The target is a bacterial thymidylate kinase.

Target sequence: MAGFFISFEGIDFCGKSEQSRGLCERLRQAGYDNVEFLREPGGVEIAEAIRKILLDTRHAGLNERTEILLYSAARAQITGERILPALHAGKIIVADRYVDSTTVYQGYGRGLDLEFVRAVNHFATRGTLPHVTFLIDLPVEVAHGRQQRNGLAKDRLENESEEFHQRVRAAYLKIAAAEPQRIIVINGDQSIAAIGDDVDKNLRQKFGLQV

Starting binder: HDDFDDENFDFGINSDPLVAEALRKAARLVVSLERRARGEPDNLEEDEDSLFGFLLESKSRRALPAVILFLVRWLRAEARGQSAEEFVDEFFSR

Predicted complex (target, then binder):
């Protein structure tokens, strides 16, 4: 089987982690033995060090331009070290965030030069894109309600204003509209099981994965 | 094996002055990041402005791959417990 690359995207607290990990389990139970789960920015040990720097609230004054360079270094490392070798070995990769996060958070959210963001993304990914990206979409207020009810600690990006998160959500929907064959919007205001059913249905119908 | 693991990879420091300048700015940035994390005096805002102001210029963007590779190597050194100052000294010593 040729390698296959799936990514999950969305605003914080949209349920990406539950969905990406759940998909890995369902793929393995369906008989796909070569499924690899990756989480950005903390997919490898070095990327985890970056994650601590970027997400530690004690350093909330970190410049947005430093963010894109550090995120891009993490992505370049995980792409070269994990993603490309796994795809060449015919594995299924399930990533919790990838290149679209940089476009949306640093590009549209922070207002960085989009041509610069594109150049950084192209280098960091080696031109590699997911075959499919599931955008778990829900209103910012719904996501914030989940964070508050669950008592989850905020990281640096999660401490941003509501206006920032509204820009991020809007930007996700914008890029999904521009790439509808690659980026599939899933209604995130559903149960975990219902969201997973929608993901699996798309994988079966559009990509022939028997999950 | 990819470029990020090649210790002998030529960054172009001796042959491209824009790359050399970008890497020196990146070196200051990583030292400032480490100092801020330790609660030590730092020039983080100035070092951020210096590097990014340089990279936003169109002719300097060709140094972007070298800066990213430098950062990857620094983060590997950080993961092993090497200080940013030791990493920078080693990197530029050839």
């Amino acid at each position: 089987m040729a390698g296959f690359f799936i990514s999950f995207e969305g605003i914080d607290f949209c349920g990406k982690s539950e969905q990406s990990r759940g998909l890995c389990e369902r793929l393995r139970q369906a008989g796909y033995d070569n499924v690899e789960f990756l989480r950005e920015p903390g997919g490898v040990e070095i990327a985890e060090a970056i994650r601590k720097i970027l997400l530690d609230t004690r350093h909330a004054g970190l410049n947005e331009r430093t963010e894109i360079l550090l995120y891009s270094a993490a992505r370049a490392q995980i792409t070269g070290e994990r993603i490309l070798p796994a795809l060449h070995a015919g594995k299924i990769i399930v990533a919790d965030r990838y290149v679209d996060s940089t476009t949306v958070y640093q590009g549209y959210g922070r207002g960085l030069d989009l041509e610069f963001v594109r150049a950084v993304n192209h280098f960091a990914t080696r031109g590699t894109l997911p075959h499919v990206t599931f955008l778990i979409d829900l209103p910012v207020e719904v996501a914030h309600g989940r964070q508050q009810r669950n008592g989850l600690a905020k990281d640096r990006l999660e401490n941003e204003s509501e206006e920032f998160h509204q820009r991020v959500r809007a930007a996700y929907l914008k890029i999904a509209a521009a790439e509808p064959q690659r980026i599939i919007v899933i209604n995130g205001d559903q149960s975990i099981a219902a969201i997973g059913d929608d993901v699996d249905k798309n994988l079966r119908q559009k990509f022939g994965l028997q999950v | 094996h990819d470029d990020f693991d090649d210790e002998n990879f030529d960054f172009g420091i001796n042959s491209d002055p824009l790359v050399a300048e970008a890497l020196r700015k990146a070196a200051r940035l990583v030292v400032s990041l480490e100092r801020r994390a330790r609660g030590e005096p730092d020039n983080l805002e100035e070092d951020e402005d210096s590097l990014f102001g340089f990279l936003l210029e169109s002719k300097s963007r060709r140094a972007l791959p070298a800066v990213i590779l430098f950062l990857v190597r620094w983060l590997r050194a950080e993961a092993r417990g090497q200080s940013a100052e030791e990493f920078v000294d080693e990197f530029f010593s050839r």

Every structure and binding effect described here was predicted by computation, not measured.

## Candidate 1

The first change was valine in place of the binder's Glu48, in helix 2, which lay against target Asn63 and Thr66 and hydrogen-bonded to both. With valine in place, the binder was predicted to fall far short of the starting design, which remained the reference. No reliable pose emerged, plausibly because valine's side chain cannot form hydrogen bonds.

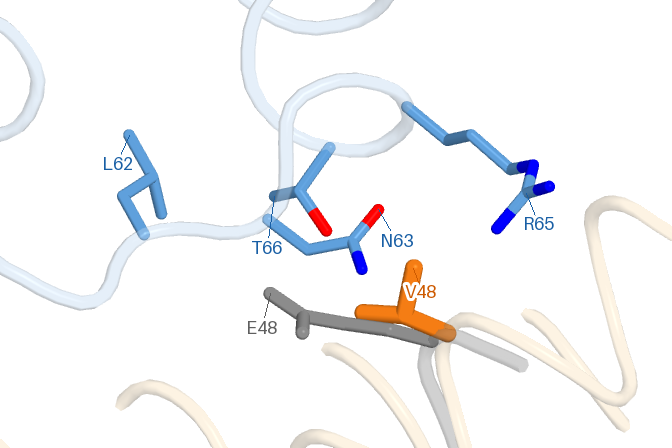
Valine in place of Glu48 near target Asn63 and Thr66, with the old side chain gray, the new one orange and target residues blue. Only one of the repeated predictions is pictured each time, with dashes for its possible hydrogen bonds; the text follows the consensus of the predictions, so the two can differ.

## Candidate 2

Alanine went in place of Leu56 (helix 2), which touched target Phe116, and serine in place of Arg76 (helix 3), which touched target Ile46. Here the changes sharply lowered predicted binding, leaving no trustworthy pose. Both shortened a contacting side chain, so either could have been responsible.

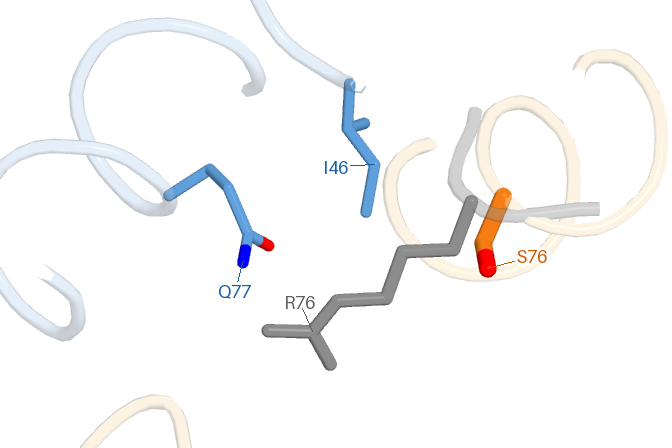
Serine in place of Arg76, with target Ile46 and Gln77.

## Candidate 3

This candidate had alanine in place of Val72, in helix 3, which rested on target Ala73 and Gln77. In this variant, the binder's modelled hold was stronger, and it became the reference. Alanine kept only the Ala73 contact. Its smaller size may have let the helix sit more comfortably, and it also favors helices more than valine does.

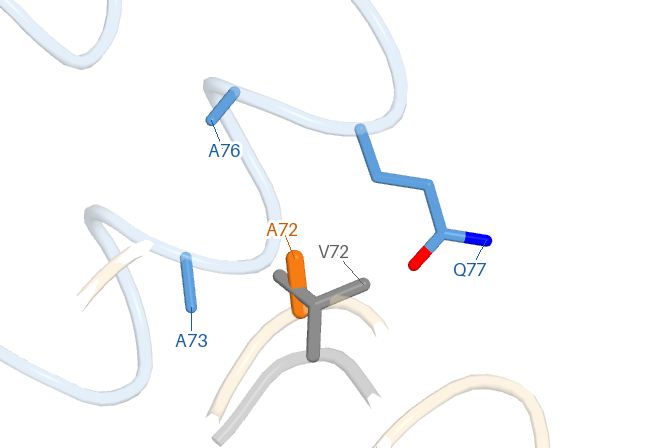
Alanine in place of Val72, with target Ala73, Ala76 and Gln77.

## Candidate 4

Tyrosine went in place of the loop residue Phe4, which touched target Ala76, Phe123 and Arg126, and valine in place of Leu64 (helix 3), which touched target Phe116, Ala119 and Val120. With both applied, predicted binding was reduced. Tyr4 met target Gly80 and Arg126, while Val64 reached only Val120. Lost hydrophobic contact at either position could explain the drop.

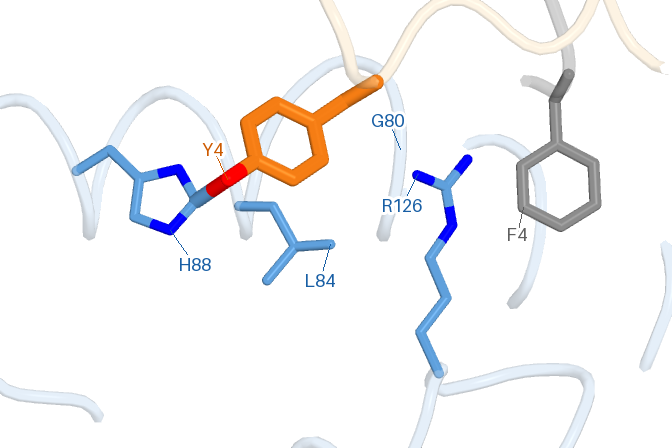
Tyrosine in place of Phe4 near target Gly80 and Arg126, with the old binder laid onto the new pose.

## Candidate 5

Aspartate went in place of the binder's Glu45 (helix 2), which had no stable target contact, and lysine in place of Arg76, which now touched target Gln77 and formed a salt bridge with Glu81. With these in place, the binder was predicted to do far worse than the reference, and its pose was uncertain. Both charges were preserved, so shape or reach may have mattered.

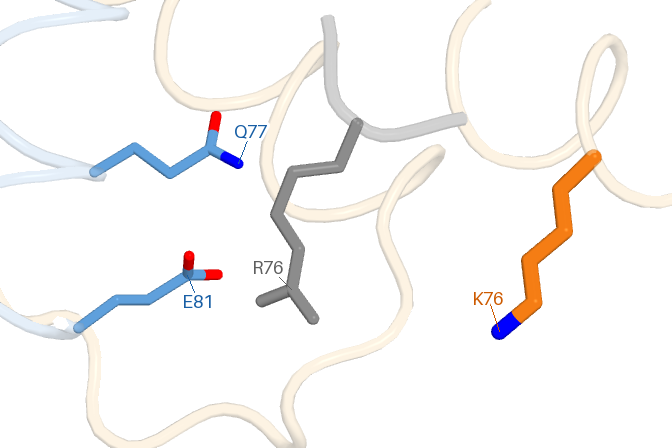
Lysine in place of Arg76 near target Gln77 and Glu81, with the variant laid onto the earlier pose.

## Candidate 6

This candidate put lysine in place of Leu44 (helix 2), which made no lasting target contact, and phenylalanine in place of Leu64, which sat on target Phe116, Ala119 and Val120. Here the pair greatly lowered computed binding and gave no dependable pose. The ring may have crowded that patch, or lysine may have unsettled the binder's fold.

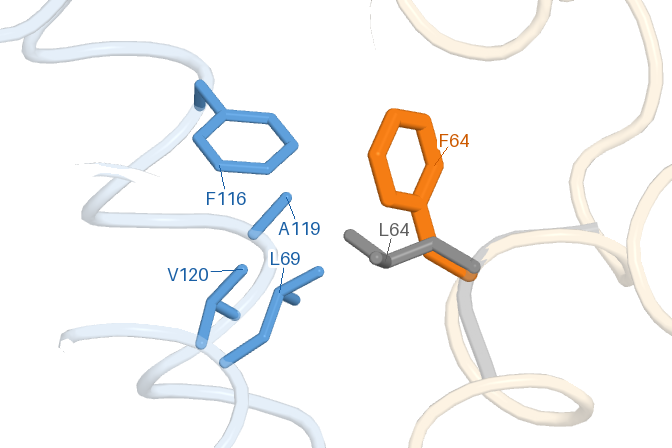
Phenylalanine in place of Leu64 near target Phe116, Ala119 and Val120, with the variant laid onto the earlier pose.

## Candidate 7

Glutamine went in place of the loop residue Arg61, which grazed target Asp113, Glu115 and Phe116, and arginine in place of Ala72, which touched target Ala73. In this variant, the predicted hold was far weaker, with no clear placement. Arginine may have been too bulky at 72, though removing a positive charge near acidic target residues could also have hurt.

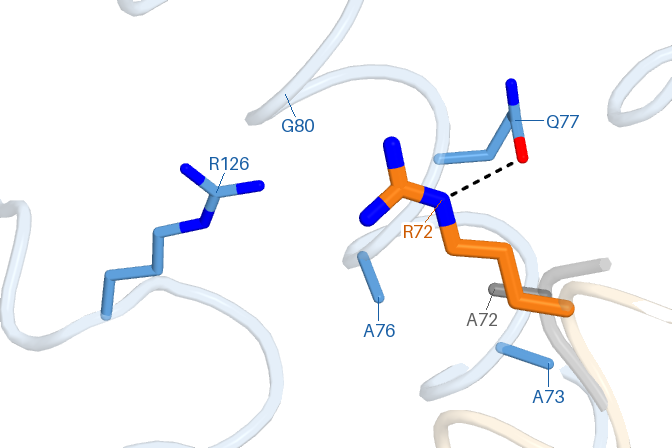
Arginine in place of Ala72, with target Ala73, Ala76 and Gln77.

## Candidate 8

Helix 3 received phenylalanine in place of Ile68, which touched target Val120, and isoleucine in place of Trp74, which touched target Ile53. With both applied, binding was expected to be reduced.

Phe68 spread across target Ser72, Ala73, Ala76, Val120, Phe123 and Ala124, but Ile74 made no stable contact. Elsewhere, binder Leu51 and Leu55 gained target Leu69, while binder Phe4 lost Arg126 and Phe52 lost Thr66. The new packing apparently did not repay the losses, although neither change was tested alone.

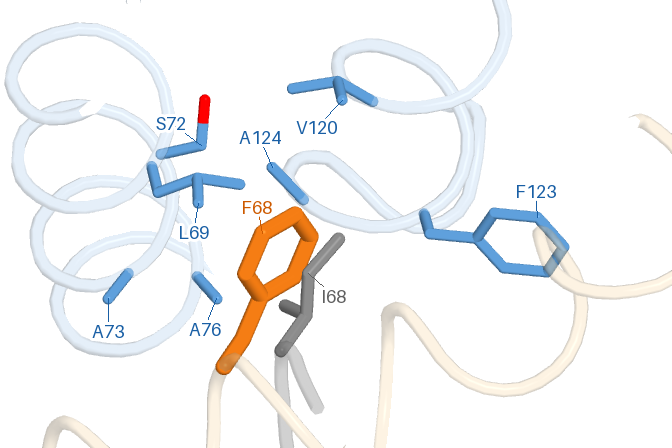
Phenylalanine in place of Ile68, with target Ser72, Ala73, Val120 and Phe123.

## Candidate 9

The change was isoleucine in place of Asp42, a binder loop residue without a consistent target contact. With isoleucine in place, the binder was predicted to trail the reference badly, and no reliable pose emerged. Contacts did not explain this; aspartate may have helped shape the loop.

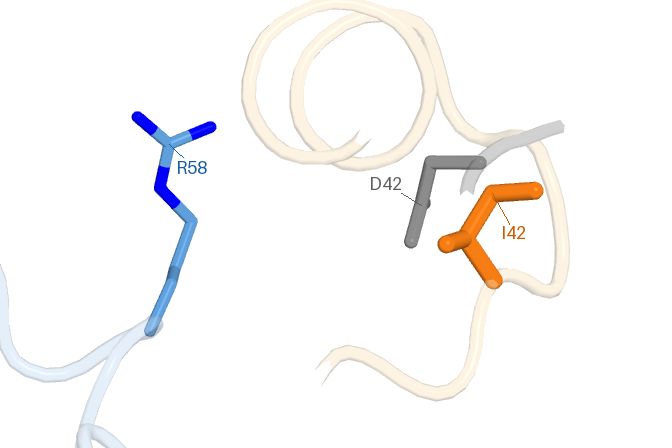
Isoleucine in place of Asp42, with target Arg58.

## Candidate 10

Valine went in place of the binder's Glu45, which had no lasting contact with the target. Here the change steeply lowered predicted binding. Valine made no stable contact either, so the interface offered no explanation, though valine is a poorer helix former than glutamate.

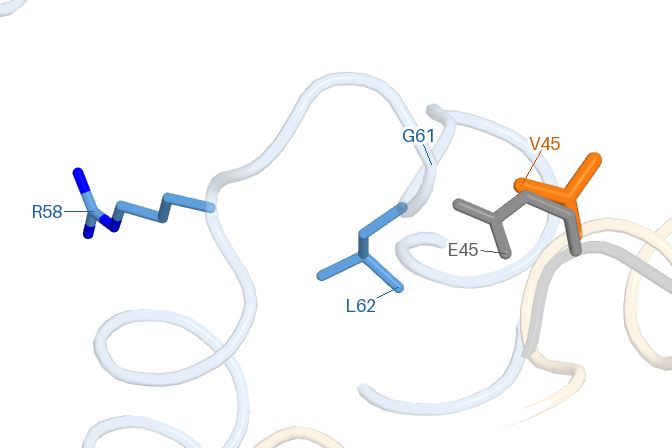
Valine in place of Glu45, with target Arg58, Gly61 and Leu62.

## Candidate 11

Leucine went in place of Ala37 (helix 1), which had no stable target contact, and phenylalanine in place of Leu51 (helix 2), which brushed target Leu69. In this variant, the modelled hold was much weaker and the pose unresolved. Added bulk at either position may have disturbed the fit.

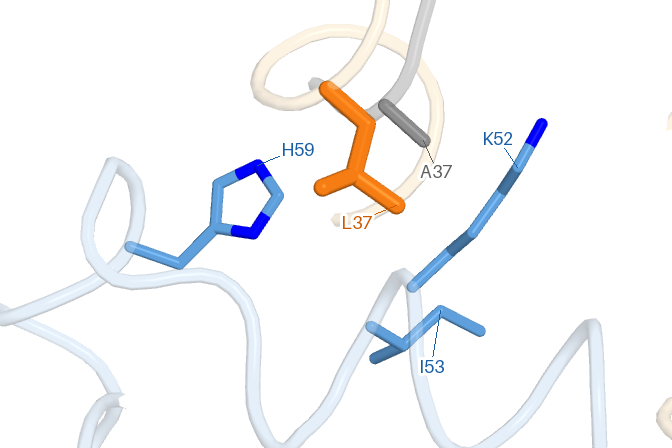
Leucine in place of Ala37, with target Lys52, Ile53 and His59.

## Candidate 12

This candidate had histidine in place of Ile68, the binder residue resting on target Val120. With histidine applied, predicted binding was greatly reduced, and no credible pose remained. A polar ring probably suited this largely hydrophobic patch poorly.

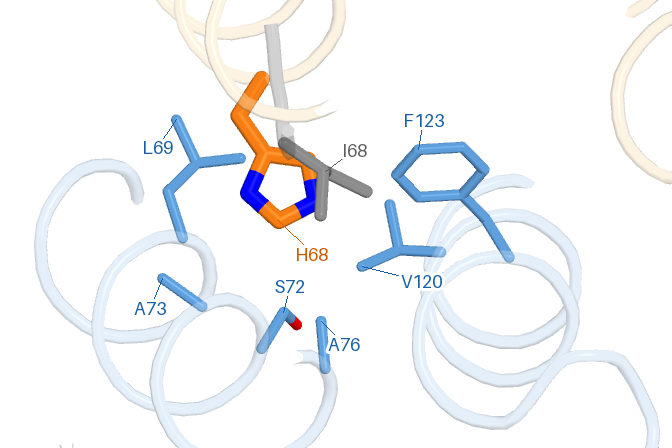
Histidine in place of Ile68, with target Leu69, Ala73, Val120 and Phe123.

## Candidate 13

Aspartate went in place of the binder's Glu45, which lacked a stable target contact, this time alone. With aspartate in place, the binder was predicted to perform far below the reference, with no dependable pose. This change was thus enough to account for candidate 5, leaving lysine at 76 unjudged. Both aspartate and valine favor helices less than glutamate, suggesting that Glu45 supported helix 2.

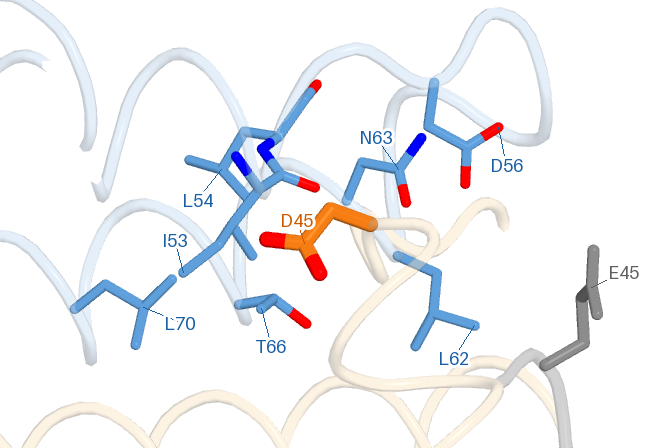
Aspartate in place of Glu45 near target Leu62, Asn63 and Thr66, with the variant laid onto the earlier pose.

## Candidate 14

Helix 2 received tyrosine in place of Phe52, which touched target Arg65, Thr66 and Leu69, and arginine in place of Glu57, which had no lasting target contact. Here the pair raised predicted binding, and this candidate became the reference.

Tyr52 lay against target Arg65 and Phe116, while Arg57 still made no stable contact. Binder Leu51 gained target Leu69, and Leu55 gained Leu69 and Phe116. Helix 2 may have settled better onto this hydrophobic surface, but the credit could not be divided between the changes.

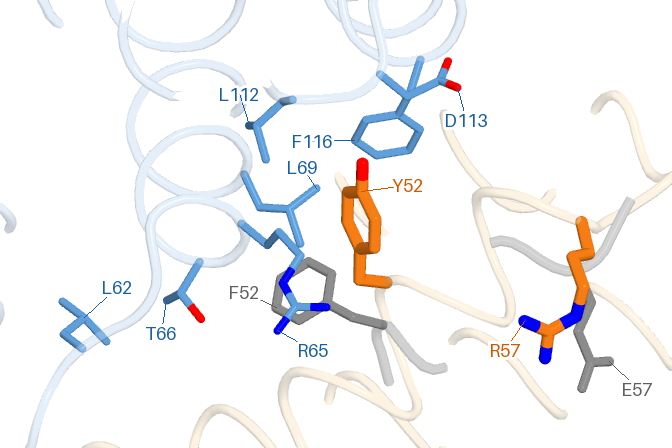
Tyrosine in place of Phe52 and arginine in place of Glu57, with target Arg65, Leu69, Asp113 and Phe116.

## Candidate 15

Helix 1 received methionine in place of Leu29, which grazed target Thr66, and valine in place of Ala37, which now brushed target Asp56 and Thr57. In this variant, the computed hold was weaker.

Met29 settled on Thr66, Val37 touched Asp56, and binder Tyr52 gained hydrogen bonds to Thr66. However, binder Leu33 lost Thr66, Leu51 lost target Leu69, and Asp49 lost its salt bridge with target Arg65. Those losses may have outweighed the gains.

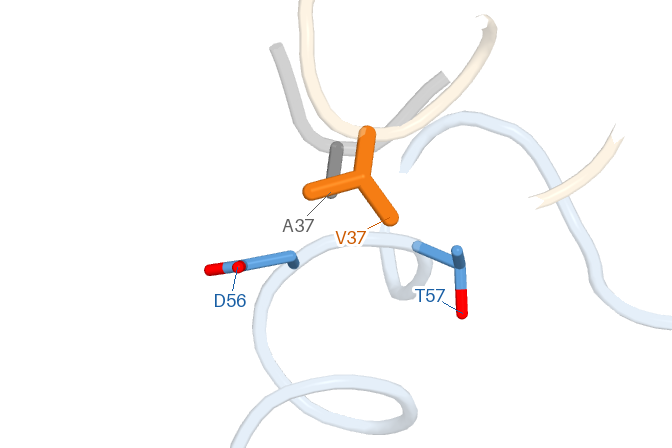
Valine in place of Ala37, with target Asp56 and Thr57.

## What the predictions favor

Candidate 14 was the best design, carrying Tyr52, Arg57 and Ala72. It was predicted to bind far better than the starting design, with a confidently modelled interface.

Final binder: HDDFDDENFDFGINSDPLVAEALRKAARLVVSLERRARGEPDNLEEDEDSLYGFLLRSKSRRALPAVILFLARWLRAEARGQSAEEFVDEFFSR

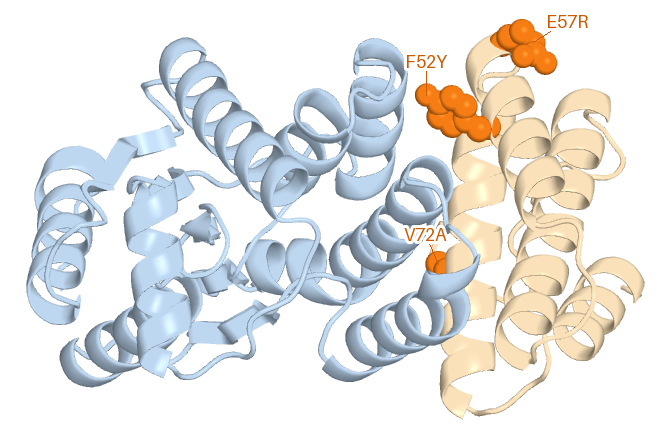
The final complex, with the target pale blue, the binder pale orange and side chains that differ from the start as orange spheres.

The predictions favored a hydrophobic center. Binder Leu51, Tyr52, Leu55, Leu56 and Leu71 covered the patch around target Leu69 and Phe116, while Leu64, Pro65 and Ile68 covered the stretch from Phe116 to Phe123. Binder Trp74 and Leu75 met target Ile46, Ile50 and Ile53. Position 72, facing target Ala73, did best with a small side chain.

Polar partners flanked that center. Binder Glu48 hydrogen-bonded to target Thr66 and the backbone of Asn63, and binder Asp2, Asp49 and Arg76 formed salt bridges with target Arg126, Arg65 and Glu81, respectively.

The clearest things to avoid were removing the hydrogen-bonding group at 48, putting a polar ring at 68, and replacing binder Asp42 or Glu45 simply because they lacked stable contacts. Resizing Leu64, shrinking Trp74 and enlarging Ala37 or Ala72 also looked unfavorable, though each was tested only alongside another change.